Researcher: The target is a DUF177 domain-containing protein from unclassified Candidatus Peregrinibacteria.

Target sequence: MIKIAQIYRAANGTQEAFELTFSAAELSVPEIQGPAVVRGNFLRVQEGIMMLIQEIKASQISSCSRCAKKLKIPLVFKPSEWLFYEEAPVEGDDENEHLKMDTHRLELDPLEPVRQDLILNLALSPHCKKPCQKYEEAKPGDEGVKALSGLKDIIK

Starting binder: MAEEVFEWLLEEIEYLAERIERLMEEEPSPESLEEIARTLEELHKYIRMFIRVLRRLYRFDPD

Folding the sequences together gives this model.
């Protein structure tokens, strides 16, 4: 929970920079075993407070999908936006996709947005950057290279 | 009024557009294709965020 009394009472368009650190225990994402550092701005708007995330830095710990070697994958991902509503915006729609601030305590909880961003950005089938010794597989063809060559001609 | 947010978004958009231009000048490879695609996706996120900020801040109510 984060105190928002200052930004909540501010005029629309007021911004407040933030940098937040979430422990692995708070995040409860198995592949994330160290802290996540999140920076960005809160922005006061008419409907509530926007959380504009400029950067999330974390580390993913996973096993290689081919040889089971333990991998540490840096996660650095950028922008996302979330809106914490002051009041529920739609009749009969109080589903969890609508984030709300606590207007009595003047607090909001940025944890779930950050957790969702991390989950969406996990490498699903990570592997060693080079072929593992125990793994021999033919490389894909050059279909992507041909497509890019055509795109390059169009853009130029 | 949100000037630092707009400046940040414009700076990132300009940076990413310049990066795409440089990547397009290189000889195509599977790696460069993937980087162009990732850079384009990132640019799209900044543009979308810019539009959402504008809509939330500058509403018209023509009477």

Modeller: All structures and outcomes here are computed predictions, untested by experiment.

Researcher: How would you classify the binder variant with glutamate 42 to aspartate and leucine 57 to alanine?

Modeller: Affinity-reducing, by prediction. In the starting template, second-helix residues Glu42 and Leu57 make a salt bridge to target Lys78 and a contact with target Leu43, respectively. Shorter side chains may fall short of these partners, but the variant has no reliable pose to inspect.

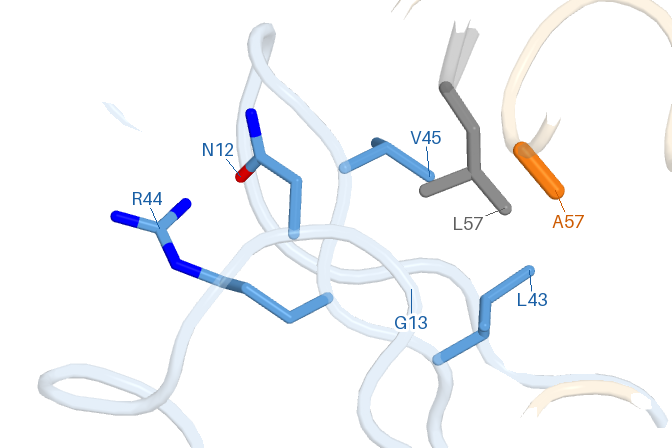
Leucine 57 to alanine near target Leu43 and Val45, with the old side chain gray, the new one orange and target residues blue. These views use one predicted model apiece and draw its polar contacts as dashes; the text goes by what most predictions agree on, which may be fewer bonds.

Researcher: Do leucine 33 to asparagine and leucine 57 to arginine disrupt association?

Modeller: Yes, severely, in the prediction. Leu33 lies against target Gly144 and Leu148, and Leu57 against target Leu43. Polar replacements plausibly suit these nonpolar contacts poorly, though no trustworthy pose emerges.

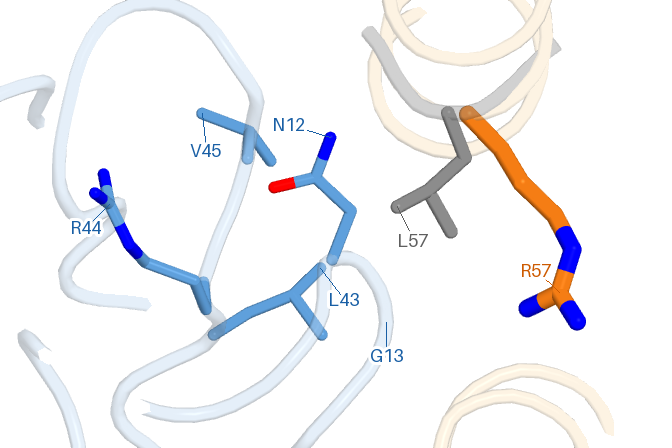
Leucine 57 to arginine, overlaid on the earlier pose near target Leu43 and Val45.

Researcher: Is lysine 45 to glycine an upgrade?

Modeller: Yes, a large predicted upgrade, and it becomes the template. Second-helix Lys45 only grazes target Pro79, and glycine hardly touches Lys78 and Pro79 there, but the binder shifts. Its Val5, Arg38 and Glu42 gain contacts with target Leu43, Val76 and Pro79, respectively, while Ala2 and Glu4 lose hydrogen bonds to target Gly13 and Gln15. Removing a long side chain may let the helix settle better.

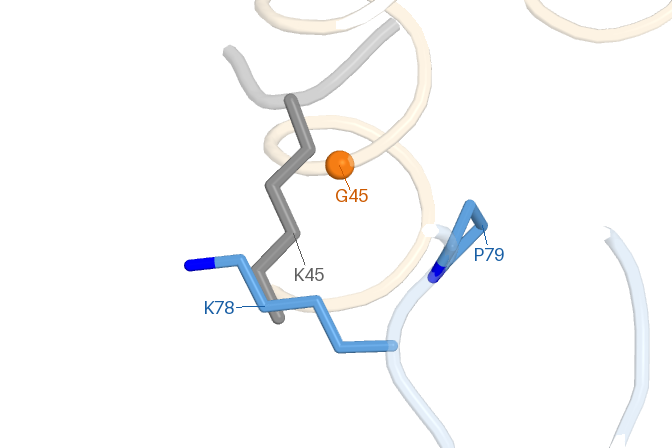
Lysine 45 to glycine beside target Lys78 and Pro79.

Researcher: Are glutamate 4 to histidine, tryptophan 8 to arginine and valine 53 to tryptophan beneficial together?

Modeller: No, they are predicted to be highly detrimental. Glu4 has little contact to lose, but first-helix Trp8 hydrogen-bonds to target Gln15 and rests on Gln54. Binder Val53 sits against target Leu43, Met50 and Leu52, where tryptophan may be too bulky. With no dependable pose, the cause stays uncertain.

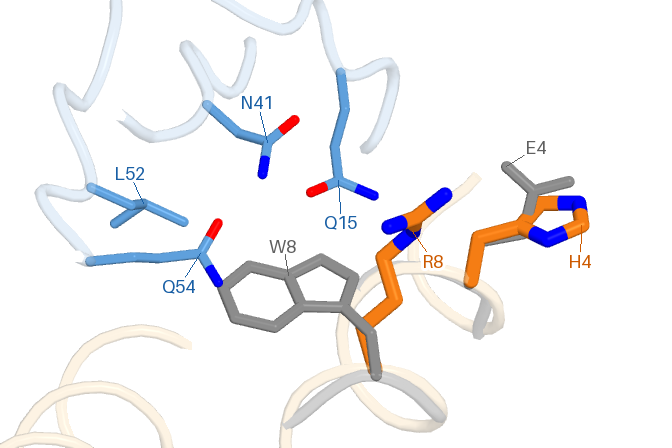
Tryptophan 8 to arginine and glutamate 4 to histidine, overlaid on the earlier pose near target Gln15 and Gln54.

Researcher: Do glutamate 4 to tyrosine and leucine 57 to isoleucine reduce the hold on the target?

Modeller: Yes, the modelled hold is reduced. Position 4 just brushes target Gln15 either way. Leu57 now rests on target Asn12, Gly13 and Val45, whereas isoleucine only skims that area. Its branching nearer the backbone may fit less well.

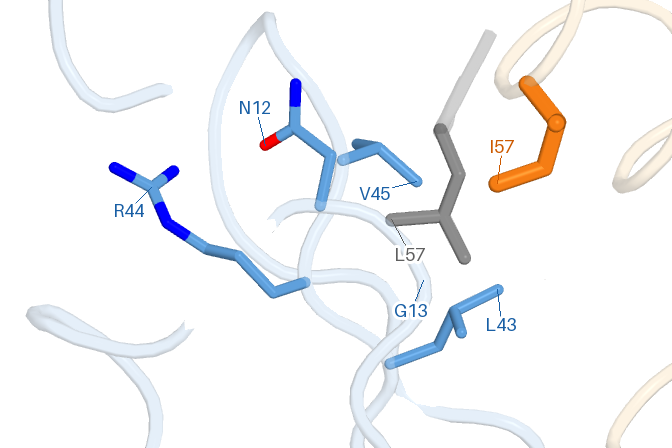
Leucine 57 to isoleucine near target Asn12, Gly13 and Val45.

Researcher: Where would you place tryptophan 8 to serine, histidine 44 to lysine and arginine 52 to lysine?

Modeller: Among the variants predicted to reduce affinity. Serine loses Trp8's contacts with target Gln15 and Gln54. Lysine loses His44's hydrogen bond to target Lys78, which may repel it. Binder Lys52 still touches target Glu81, but without Arg52's salt bridge. Any of these losses could matter.

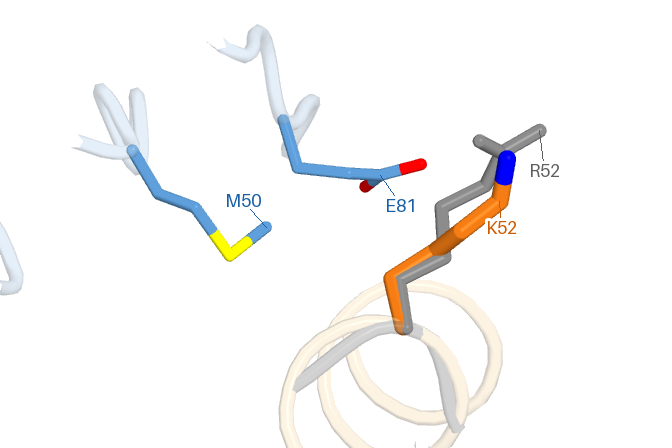
Arginine 52 to lysine near target Met50 and Glu81, with the old binder overlaid on the new pose.

Researcher: Is association disrupted by alanine 2 to valine and arginine 56 to methionine?

Modeller: No, predicted association is essentially unaffected, so the template stays. Position 2 remains marginal. Methionine gives up Arg56's salt bridge to target Glu47 but keeps its packing on target Val45, Met50 and Leu83, suggesting that covering this hydrophobic patch matters more than charge.

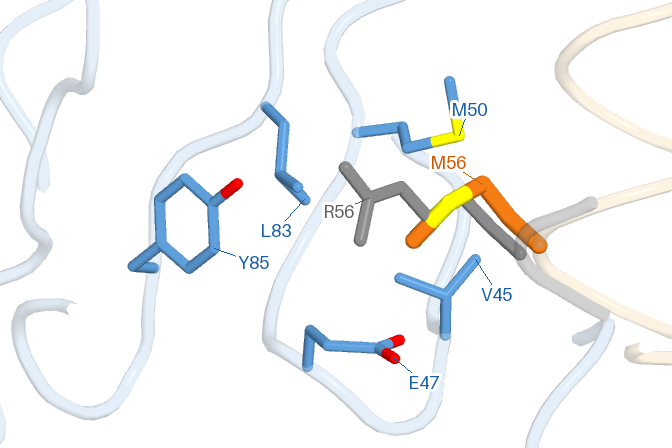
Arginine 56 to methionine among target Val45, Glu47, Met50 and Leu83.

Researcher: Would glutamate 42 to isoleucine, tyrosine 46 to histidine and leucine 57 to phenylalanine upgrade the template?

Modeller: No, that is a predicted downgrade. Position 42 keeps target Pro79, but the smaller histidine loses Tyr46's contact with target Gln54. Phenylalanine adds target Leu43, yet binder Val53 and Arg56 lose target Met50, and Arg56 also loses Leu83. The larger ring may prop the helix end away.

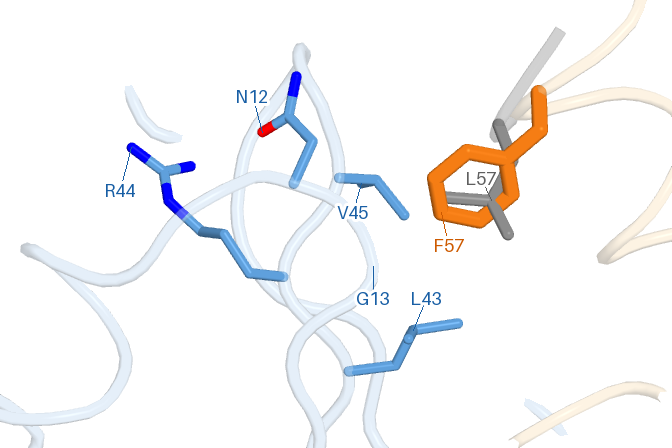
Leucine 57 to phenylalanine near target Asn12, Leu43 and Val45.

Researcher: Does engagement benefit from arginine 38 to asparagine and glycine 45 to leucine?

Modeller: No, the computed effect is detrimental. Asparagine loses Arg38's contact with target Val76. Leucine reaches target Lys78, but the binder shifts, regaining its early hydrogen bonds to target Gly13 and Gln15 while Val5, Glu42 and Tyr46 lose packing. This partial return to the starting arrangement suggests that bulk at 45 obstructs the better seating.

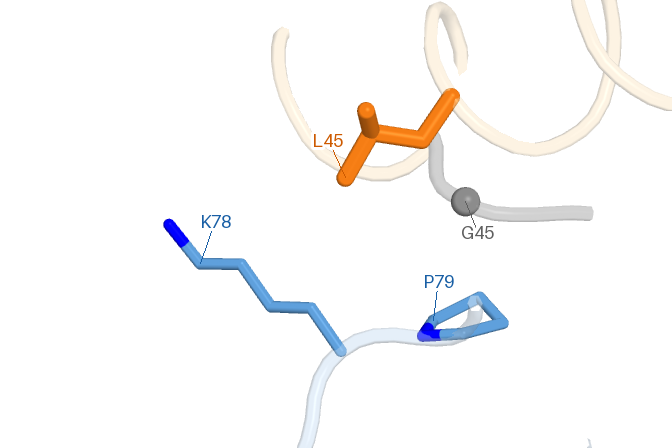
Glycine 45 to leucine beside target Lys78 and Pro79.

Researcher: Is the hold weakened by arginine 38 to glutamine and methionine 49 to tyrosine?

Modeller: Yes, the predicted hold is much weaker, with no credible pose. Arg38 touches target Val76, while Met49, in the second helix, nestles among target Leu52, Pro79, Ser80 and Glu81. This pair alone cannot show which mutation is responsible.

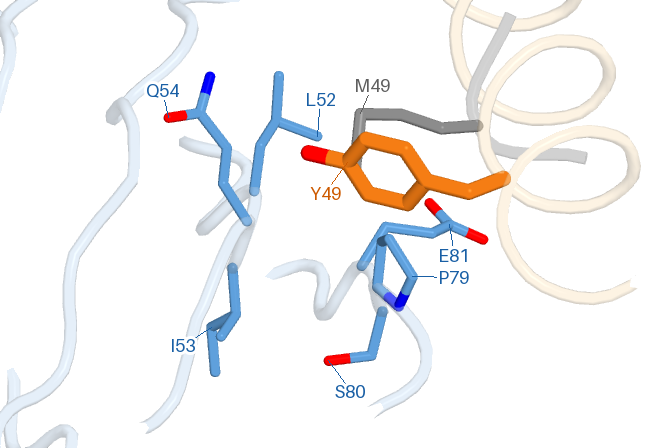
Methionine 49 to tyrosine near target Leu52, Pro79, Ser80 and Glu81.

Researcher: How does arginine 52 to lysine classify on its own?

Modeller: Neutral for predicted affinity. Lysine keeps both the packing and the salt bridge with target Glu81, so either positive side chain seems to serve. The earlier triple variant's loss therefore probably involves position 8 or 44.

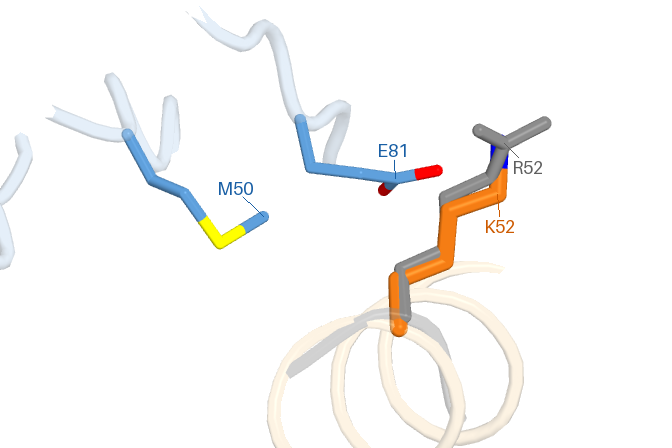
Arginine 52 to lysine beside target Met50 and Glu81.

Researcher: Does methionine 49 to tyrosine alone disrupt association?

Modeller: Yes, predicted association is badly disrupted, and this mutation suffices to lose a reliable pose. Flexible methionine can follow the surface between target Leu52 and the Pro79 to Glu81 stretch, where a rigid ring probably cannot fit.

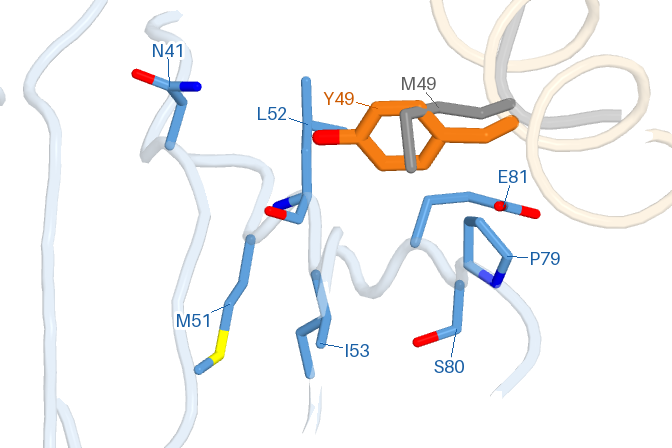
Methionine 49 to tyrosine, overlaid on the earlier pose near target Leu52, Pro79 and Glu81.

Researcher: Are glutamate 4 to proline and arginine 38 to glutamate an upgrade?

Modeller: Yes, a predicted upgrade, and both enter the template. Position 4 still grazes target Gln15, and 38 still touches target Val76. Binder Trp8 gains target Asn41, binder Glu41 gains target Lys78, and binder Arg48 no longer crowds that lysine's like charge. Less positive charge nearby may help, though neither mutation is isolated.

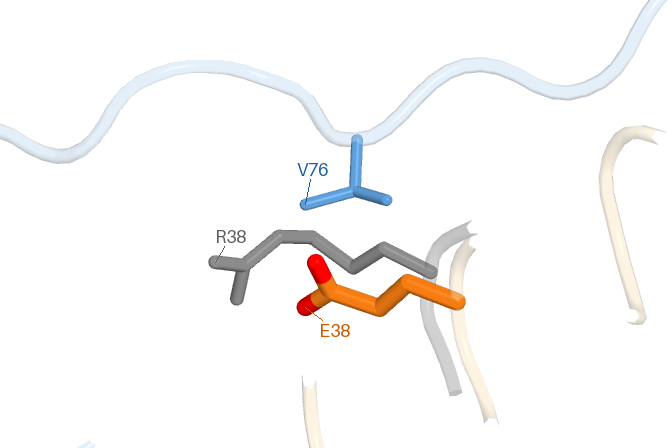
Arginine 38 to glutamate beside target Val76.

Researcher: Can glutamate 41 to glycine, glutamate 42 to lysine and arginine 56 to tyrosine be considered beneficial?

Modeller: Yes, they are predicted to be beneficial, and all are carried forward. Glycine nearly lets go of target Lys78, while lysine keeps target Pro79. Tyrosine still covers target Val45, Met50 and Leu83, without Arg56's bonds to target Glu47 and Tyr85. Binder Arg52 also loses its salt bridge. The ring may suit the hydrophobic patch, but the contacts don't readily explain the gain.

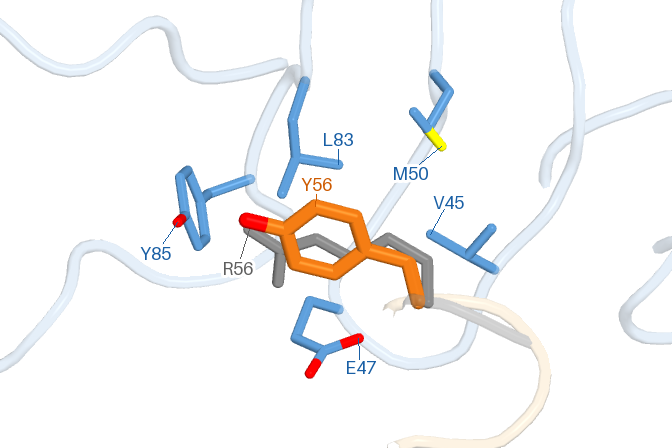
Arginine 56 to tyrosine near target Val45, Met50 and Leu83, with the old binder overlaid on the new pose.

Researcher: Does methionine 1 to glycine loosen the hold?

Modeller: No, the modelled hold is about the same. Terminal Met1 has no lasting contact, and glycine merely brushes target Gly13. Binder Arg52 regains its salt bridge to target Glu81, to no evident advantage.

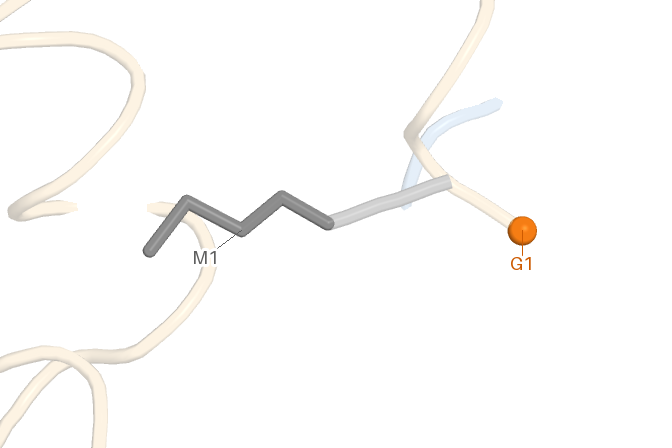
Methionine 1 to glycine, with the old binder overlaid on the new pose and no target residue close enough to draw.

Researcher: Which class fits threonine 39 to alanine with arginine 52 to lysine?

Modeller: Neutral, as predicted affinity goes. Position 39 makes no persistent contact either way. Lysine stays on target Glu81 and adds Met50, and small contact changes near the binder's tail bring no net gain.

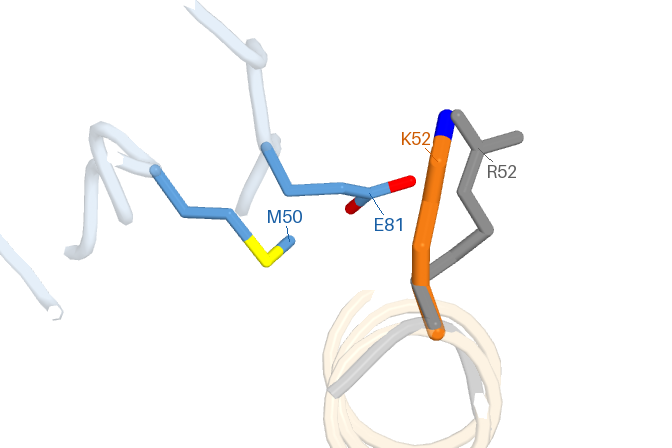
Arginine 52 to lysine near target Met50 and Glu81.

Researcher: Does glutamate 12 to asparagine interfere with association?

Modeller: No, computed association hardly changes. Both side chains only skim target Gln54 from the first helix, so the charge here seems dispensable.

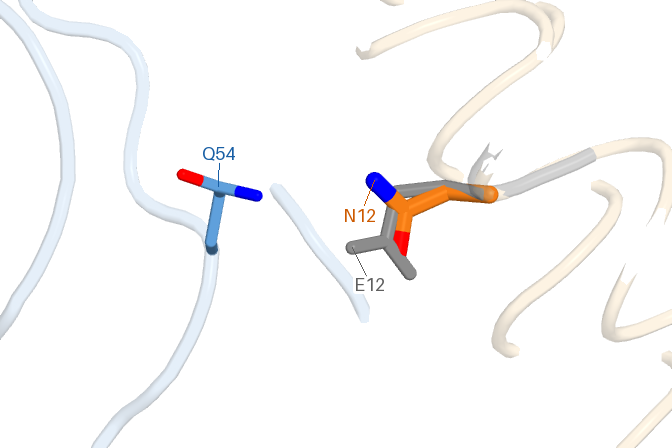
Glutamate 12 to asparagine near target Gln54.

Researcher: Is tyrosine 15 to alanine an upgrade?

Modeller: No, it is a predicted sideways move. Neither residue at this first-helix position stays in touch with the target, so removing the ring costs no contact.

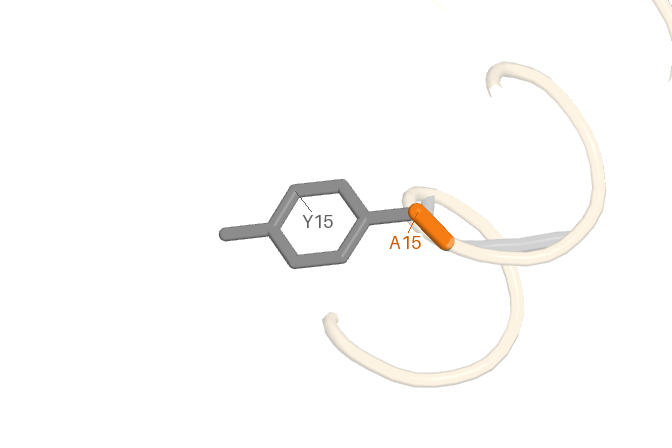
Tyrosine 15 to alanine, with no target residue close enough to draw.

Researcher: Do tryptophan 8 to tyrosine, glutamate 26 to phenylalanine and arginine 59 to tyrosine benefit engagement?

Modeller: No, they are predicted to be detrimental. Trp8 spans target Gln15, Asn41, Leu52 and Gln54, whereas the smaller tyrosine keeps only Gln54, moving its hydrogen bond there from Gln15. Loop position 26 stays out of contact, and Tyr59 loses Arg59's salt bridge to target Glu47. Either loss could contribute.

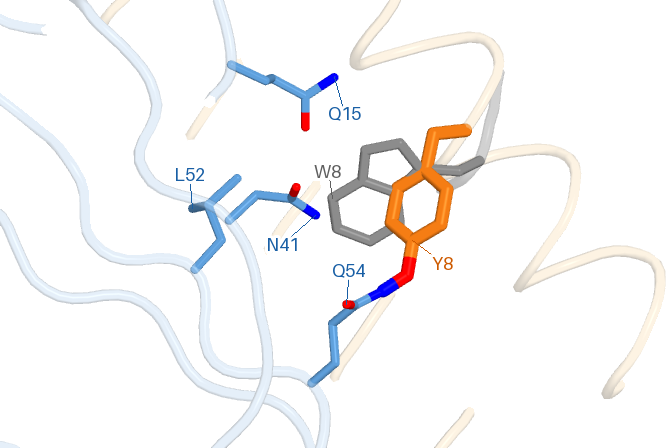
Tryptophan 8 to tyrosine near target Gln15, Asn41, Leu52 and Gln54.

Researcher: Which design comes out best?

Modeller: The template carrying Pro4, Glu38, Gly41, Lys42, Gly45 and Tyr56. It is predicted to bind far better than the start, with a confidently modelled interface.

Final binder: MAEPVFEWLLEEIEYLAERIERLMEEEPSPESLEEIAETLGKLHGYIRMFIRVLRYLYRFDPD

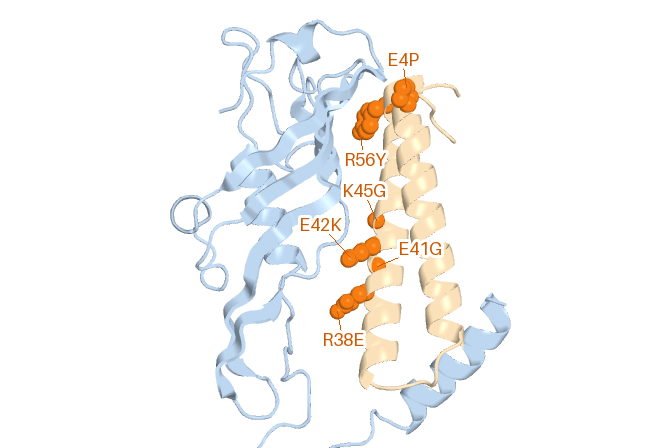
The final complex, with the target pale blue, the binder pale orange and side chains differing from the start as orange spheres.

Researcher: What does this target want from a binder?

Modeller: The predictions favor fitted, largely hydrophobic packing across its strands. That means flexible Met49 against target Leu52 and Pro79 to Glu81, compact Val53 against target Leu43, Met50 and Leu52, and a long or aromatic residue at 56 over target Val45, Met50 and Leu83. Glycine at 45 appears to let the helix seat beside target Lys78 and Pro79.

They also favor keeping Trp8, Tyr46 and Leu57, although these are only ever replaced alongside other mutations. At the edges, binder Arg48 and Arg59 pair with target Glu81 and Glu47, respectively, and 52 accepts arginine or lysine. Positions 1, 12 and 15 tolerate the changes tried.

Avoid tyrosine at 49 and, less certainly, bulk at 45 or 53 and smaller side chains at 8.